# A nanobody against the GPS2/SMRT/TBL1 co-repressor

The target comes from the transcriptional co-repressor complex of G protein pathway suppressor 2 (GPS2), SMRT and TBL1.

Target sequence: MDERITVRFRPEQLDDVIDALFAYADDCVNDREILLKMPRVDRETVNDLAQRETQLNKLGRWLQHVKEEAE

Starting nanobody, numbered sequentially rather than by an antibody scheme: QVQLQESGGGLVQPGGSLRLSCAASGRTLSNYIMGWFRQAPGKGREFVASINWSDGIIDYTDSVKGRFTISRDNAKNTMYLQMNNLKPEDTATYYCARFDFIKVGGRNLFSVHWGQGTQVTVSS

Backbone model:
Amino acid sequence: MDERITVRFRPEQLDDVIDALFAYADDCVNDREILLKMPRVDRETVNDLAQRETQLNKLGRWLQHVKEEAE
Amino acid sequence: QVQLQESGGGLVQPGGSLRLSCAASGRTLSNYIMGWFRQAPGKGREFVASINWSDGIIDYTDSVKGRFTISRDNAKNTMYLQMNNLKPEDTATYYCARFDFIKVGGRNLFSVHWGQGTQVTVSS
């Protein structure tokens, strides 16, 4: 069942959310790079970070598009 | 909030010894790994040593095996790095790191926490 939630943002709030999504995606990249330098690499965590980076970037870009269309 | 405080860096001659300390504060019940990284000027951060706080498994990078010893004091929530037979190529800023593996509501969360760094200089 695909259930959606509607929220209302002021434009500056949406900007903050978008910025936070991209910042977190960058953190995922950096964390993954450090984790891969360790001799005993947790592959599940590496994969989770890569997936999370992708999801965060995708959502951030989608929200940028939504904001541009609302303008 | 996990906070890490390094100490024990300094200037030593080749062949000398130093002991680094990393005192951790904050959350204490997660599955985590603590470790040491180092960074020489113009280079990236390099893994040195780590200890898995859950199972006690220890790893070293090849260039420090036999010279460096990582240890812990659970009562003080402190990690140590004993560095013996120091060489000029060990010169770097040494960073304490903590890697948290947290499961919340069926989600796997990962975070890295860094100390401020402590300088180790090995020079005649």

All structures and binding effects here are computed predictions; none is measured.

## The CDR3 aromatics and their neighbors

Could I57V/F101L/F110Y weaken the interaction with the target? Yes, it likely does, and the starting design remains the template, the best design so far. The binder's Phe110 lies against target Asp31, Leu35, Thr45 and Leu49, while Phe101, also in CDR3, only grazes the target. Ile57 in CDR2 rests on target Arg40. The mutant has no reliable modelled pose, so its contacts cannot single out a cause.

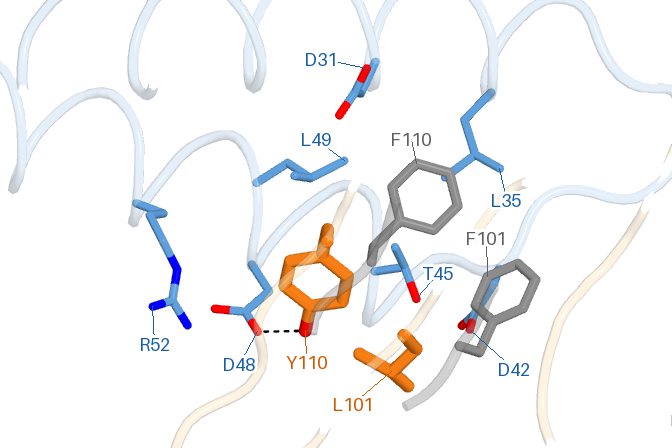
F110Y and F101L near target Asp31, Leu35, Thr45 and Leu49, with old side chains gray, new ones orange and target residues blue. Throughout, dashed lines are the polar contacts of just the one model drawn; the text counts only contacts that most of the models share.

Is S50P/F101V/F110L positive, negative or null for affinity? Strongly negative, most likely, so the template stays. Ser50 in CDR2 has no lasting target contact, but proline may strain its backbone. The other substitutions replace two aromatic rings with smaller side chains, possibly leaving gaps near target Leu35. No dependable pose emerges to separate these explanations.

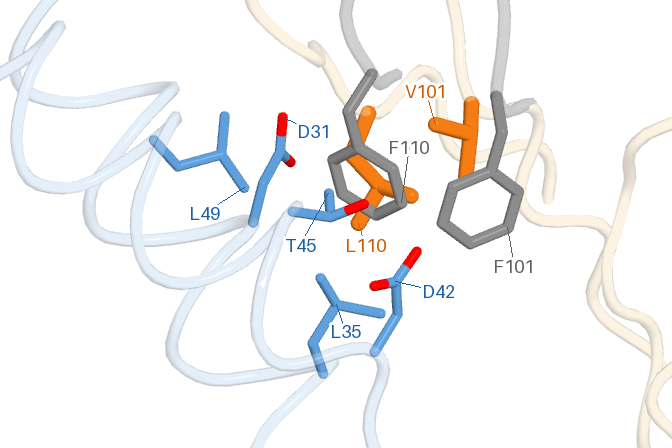
F110L and F101V near target Leu35, Thr45 and Leu49.

Is there any binding benefit from D59N/N108R/S111P? None; it is a large predicted liability and is dropped. In the template, Asp59 of CDR2 forms a salt bridge with target Arg40, and Asn108 of CDR3 hydrogen-bonds to target Glu44, Asp48 and Arg52. The mutant removes the aspartate's charge, replaces a compact amide with a long cation, and puts proline beside Phe110. Its placement on the target is uncertain.

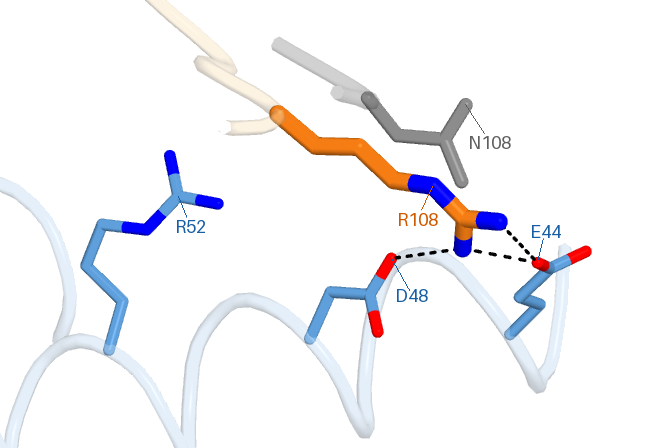
N108R near target Glu44, Asp48 and Arg52.

How does F101Y rate as a modification to binding? Beneficial, most likely, and this mutant becomes the template. Phe101 only brushes target Leu35, Asp42 and Thr45, whereas Tyr101 packs against Thr45 and hydrogen-bonds to Asp42. The added hydroxyl plausibly helps in this pose. The binder also gains contacts with target Asp31, Leu35 and Met38, while CDR2 loses some packing against Arg40.

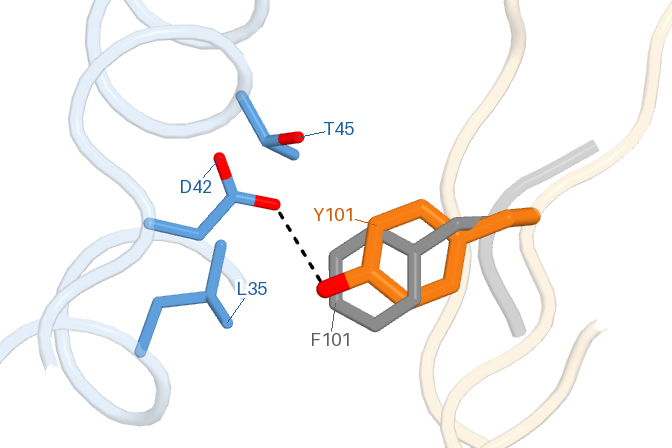
F101Y beside target Leu35, Asp42 and Thr45.

## CDR3 along the target helices

Could I33A/R107L weaken the interaction? Unlikely; it should strengthen it, and both substitutions enter the template. Position 33 in CDR1 has no steady contact before or after. Arg107 in CDR3 sits close to the similarly charged target Arg52, while Leu107 packs against target Asp48, Gln51 and Arg52. Trading repulsion for packing is a reasonable explanation, though neither substitution is tested alone. The binder's Tyr101 loses its bond to target Asp42.

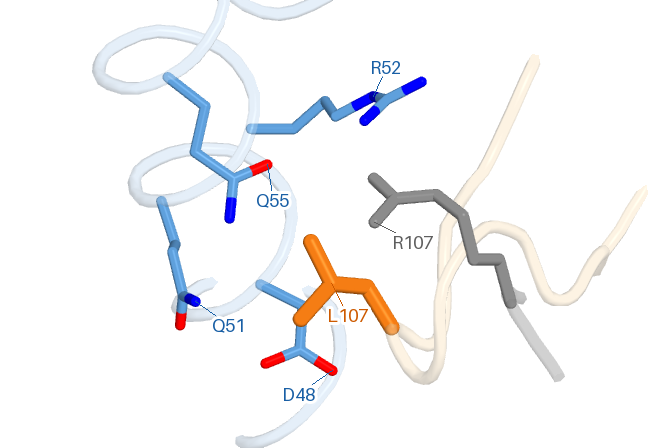
R107L near target Asp48, Gln51 and Arg52, with the old binder laid onto the new pose.

Is F99V/Y101L positive, negative or null for affinity? Very negative, by prediction, and neither substitution is kept. The template's Phe99 rests on target Met38, and Tyr101 now only skims target Leu35 and Met38. Removing both rings may cost packing or alter the shape of CDR3, but the mutant yields no trustworthy pose.

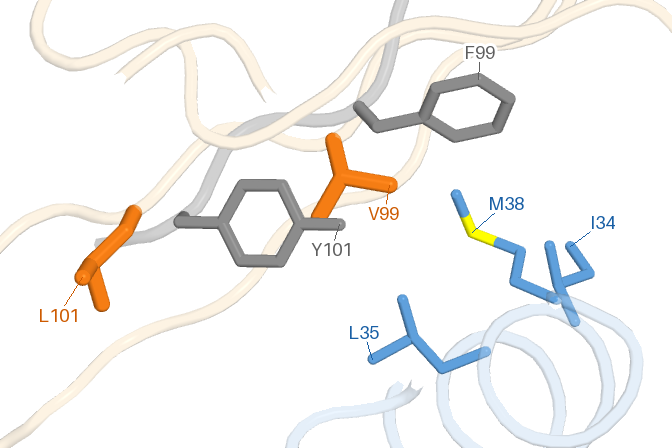
F99V and Y101L near target Ile34, Leu35 and Met38.

Does binding gain anything from D59E/F110K? No, a large loss is expected, and the template holds. Glutamate keeps the charge that pairs binder position 59 with target Arg40. Lysine is the more drastic change, placing a charge where Phe110 covers target Asp31 and the hydrophobic Ile34 and Leu35. That makes it the likelier cause, although no clear pose supports the inference.

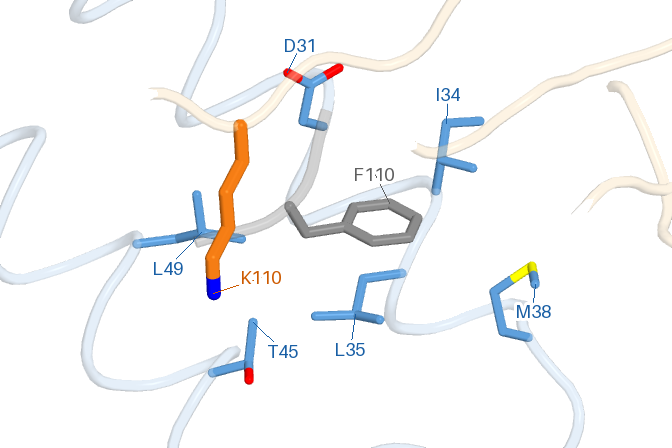
F110K near target Asp31, Ile34 and Leu35, with the mutant laid onto the template's pose.

How does V104I rate for binding? Neutral, most likely, so Val104 stays. This CDR3 valine just reaches target Arg52, and isoleucine makes similarly light contact with Arg52 and Tyr24. The extra carbon appears to find little to pack against.

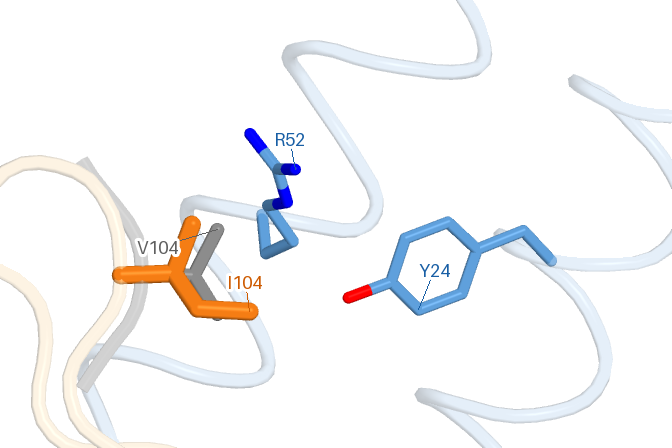
V104I beside target Tyr24 and Arg52.

## CDR2, CDR3 and the target's Met38 loop

Could I57Q/D59Y/S111D weaken the interaction? Yes, it likely does, and it is set aside. The binder's Tyr59 packs against target Pro39 and Arg40 but cannot form the salt bridge, and Gln57 loses a faint contact with Arg40. Asp111 brings a negative charge close to target Asp31, and neighboring Val112 loses its backbone hydrogen bond to that residue. Either charge change could contribute.

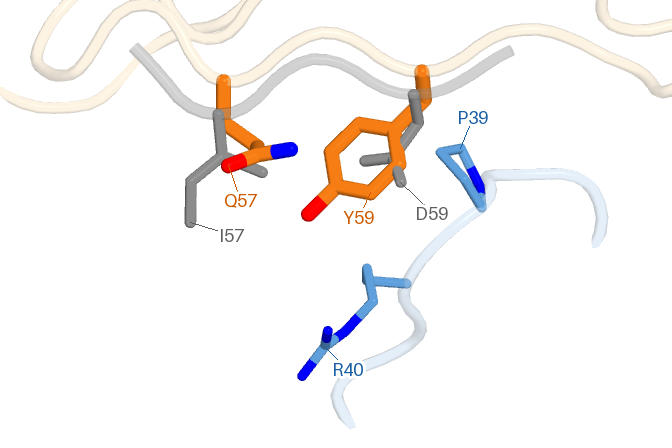
D59Y and I57Q beside target Pro39 and Arg40.

Is I58T positive, negative or null for affinity? Null, most likely, and the template keeps Ile58. Neither side chain at this CDR2 position makes steady contact with the target, which fits the lack of effect.

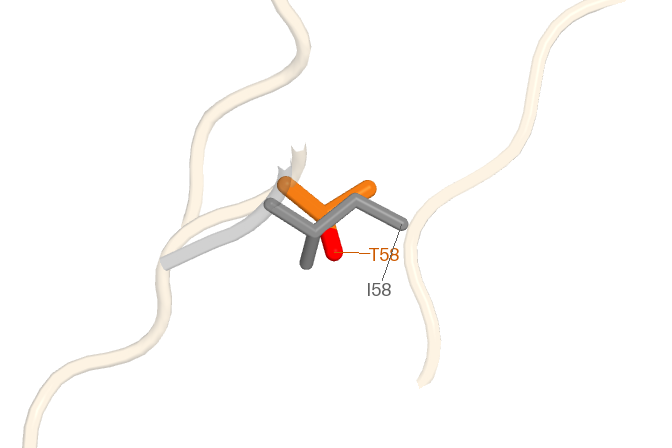
I58T, with no target residue close enough to be drawn.

Is there any binding benefit from Y101F? No benefit and no harm are predicted, so Tyr101 remains. The tyrosine's light contacts with target Leu35 and Met38 disappear, and the binder's Phe110 gains packing on Met38 as Phe47 loses it. The hydroxyl no longer bonds to target Asp42 in this template, which may explain why a once helpful group is now dispensable.

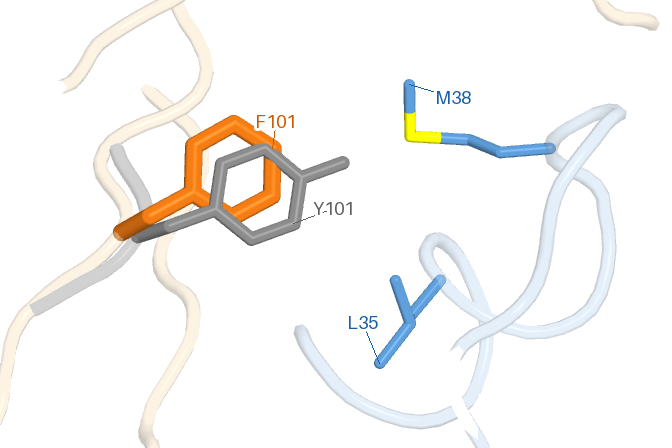
Y101F near target Leu35 and Met38.

How does F99L/V104I/L107K rate for binding? Harmful, most likely, leaving the template unchanged. The binder's Leu99 still packs on target Met38, and Ile104, neutral on its own, makes no steady contact. Lys107 hydrogen-bonds to target Gln51 and touches Asp48, but gives up leucine's packing on Arg52 and returns a positive charge to that area. Binder Leu109 also loses contact with target Asp48 and Leu49.

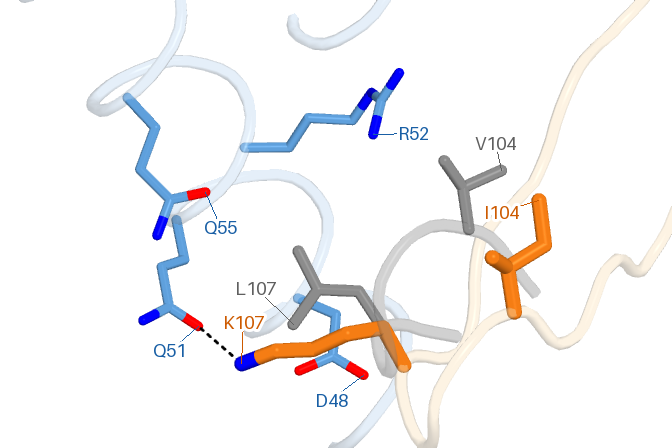
L107K and V104I near target Asp48, Gln51 and Arg52.

Could S50H/L107I/S111T weaken the interaction? Yes, it is predicted to weaken it greatly, and it goes no further. The binder's His50 reaches target Met38, and Thr111, like serine, only grazes target Asp31. Ile107 merely brushes target Arg52, losing leucine's broader packing, so side-chain shape may matter as well as hydrophobicity. A new salt bridge from binder Lys103 to target Glu44 does not rescue the mutant.

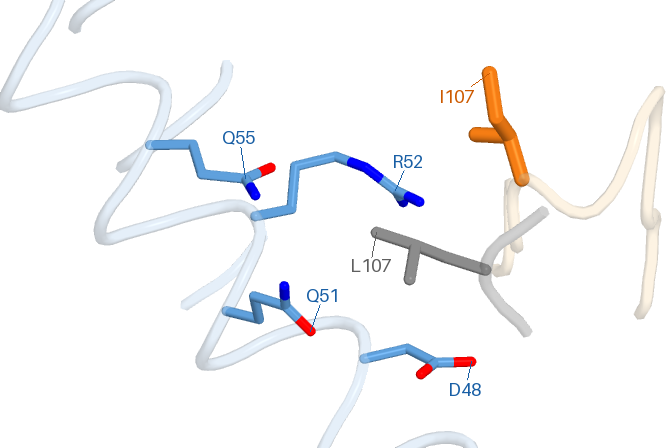
L107I beside target Asp48, Gln51 and Arg52.

Is D59P/F99E positive, negative or null for affinity? Strongly negative, most likely, so both are discarded. Proline removes the binder's salt bridge to target Arg40 and may distort CDR2, while glutamate puts a charge where Phe99 meets the hydrophobic target Met38. Without a credible pose, the two effects cannot be told apart.

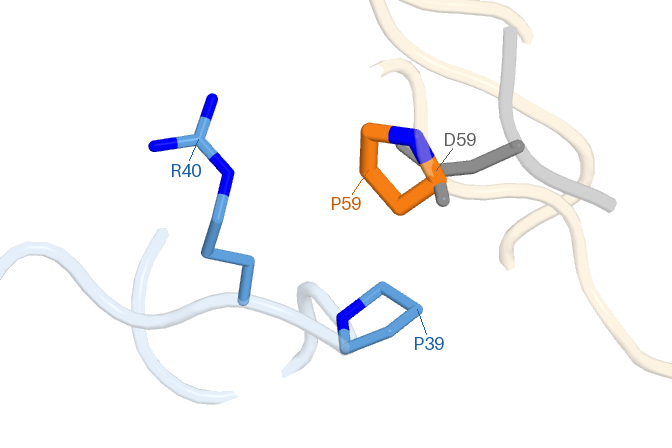
D59P near target Pro39 and Arg40.

Does binding benefit from S50T/D59E/V112I? No, it is a predicted liability, and the template stands. The binder's Thr50 gains packing on target Met38, and Glu59 keeps the salt bridge to Arg40 but leaves Pro39. Ile112 packs on target Asp31 and Ile34 without valine's backbone hydrogen bond, and Leu107 loses contact with target Asp48 and Arg52. With gains as well as losses, the contacts point to no single cause.

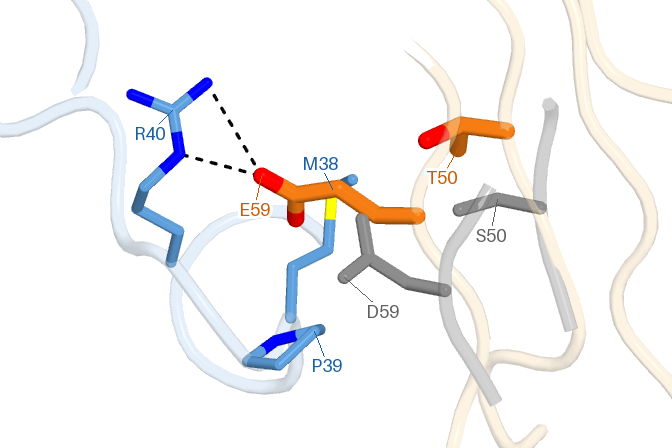
D59E and S50T beside target Met38, Pro39 and Arg40.

## CDR3 around position 110

How does I57Q/F110H/V112H rate for binding? Very harmful, most likely, and it is not adopted. The template's Ile57 hardly meets the target, but Phe110 and Val112 both lie against target Ile34. Two polar histidines probably suit that hydrophobic surface poorly, though the mutant's pose is too uncertain to show it.

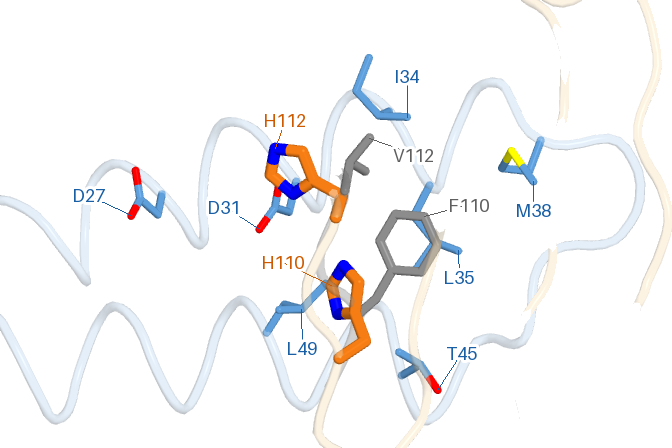
F110H and V112H near target Asp31, Ile34 and Leu35, with the mutant laid onto the template's pose.

Could F110Y alone weaken the interaction? Yes, a severe weakening is predicted, so Phe110 stays. Adding one hydroxyl to the ring that covers target Asp31, Ile34 and Leu35 leaves no reliable pose. The site may lack room or a partner for a polar group. A close, nonpolar fit would also agree with the poor results of the mutants carrying leucine, lysine or histidine here.

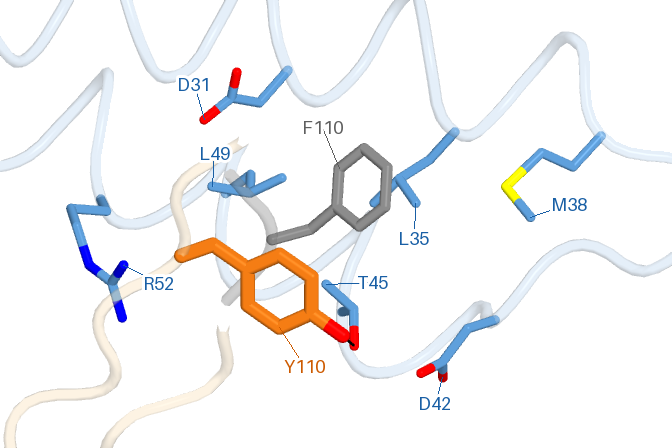
F110Y near target Asp31, Leu35, Thr45 and Leu49.

Is S30G/I102Y/L109H positive, negative or null for affinity? Positive, most likely, and all three substitutions join the template. Positions 30 in CDR1 and 102 in CDR3 have no steady target contact before or after. Leu109 packs on target Asp48, Leu49 and Arg52, while His109 keeps Leu49 and reaches Tyr24, perhaps a good partner for its ring. Binder Val104 gains a backbone hydrogen bond to target Arg52, though bonds to Glu44 and Asp31 are lost. No substitution can be credited individually.

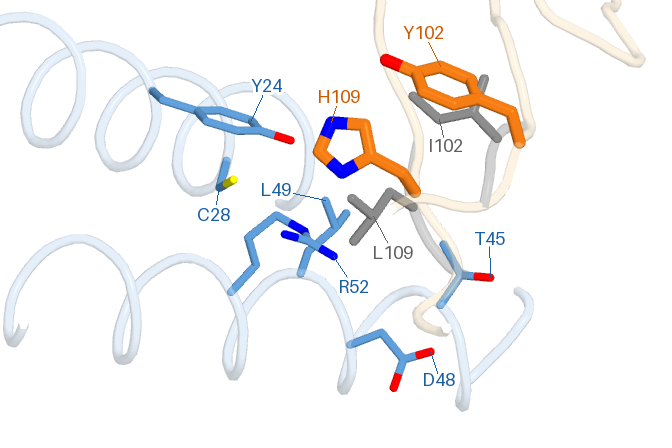
L109H and I102Y, with target Tyr24, Asp48, Leu49 and Arg52 drawn.

## The interface as a whole

The best design carries S30G/I33A/F101Y/I102Y/R107L/L109H. It is predicted to bind far better than the starting nanobody, with a confidently modelled interface.

Its sequence: QVQLQESGGGLVQPGGSLRLSCAASGRTLGNYAMGWFRQAPGKGREFVASINWSDGIIDYTDSVKGRFTISRDNAKNTMYLQMNNLKPEDTATYYCARFDYYKVGGLNHFSVHWGQGTQVTVSS

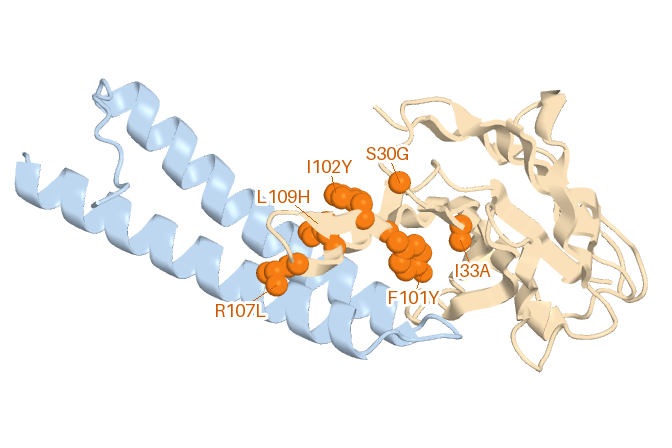
The final complex, with the target pale blue, the binder pale orange and side chains that differ from the start as orange spheres.

The predictions favor hydrophobic cover for target Ile34, Leu35, Met38 and Pro39. The binder supplies it through Phe99, Phe110 and Val112 in CDR3 and through Phe37, Phe47 and Trp114 in the framework, whose Arg45 adds a backbone hydrogen bond to target Lys37. The clearest preference is for phenylalanine at 110, where even tyrosine is heavily penalized.

Against the target helix running from Glu44 to Gln55, the favored binder has leucine at 107, a small hydrogen-bonding asparagine at 108 and histidine at 109, which also reaches target Tyr24. At the target's loop, it keeps Asp59 paired with Arg40. An aromatic residue suits binder position 101, with tyrosine's advantage depending on the pose, while positions 58 and 104 tolerate the modest changes tried.

The predictions argue against polar or charged replacements for the binder's Phe99 and Phe110, positive charge near target Arg52, negative charge near target Asp31, and proline at binder positions 50, 59 or 111. Most of these cautions rest on mutants with several substitutions, so they are less certain than the case against F110Y.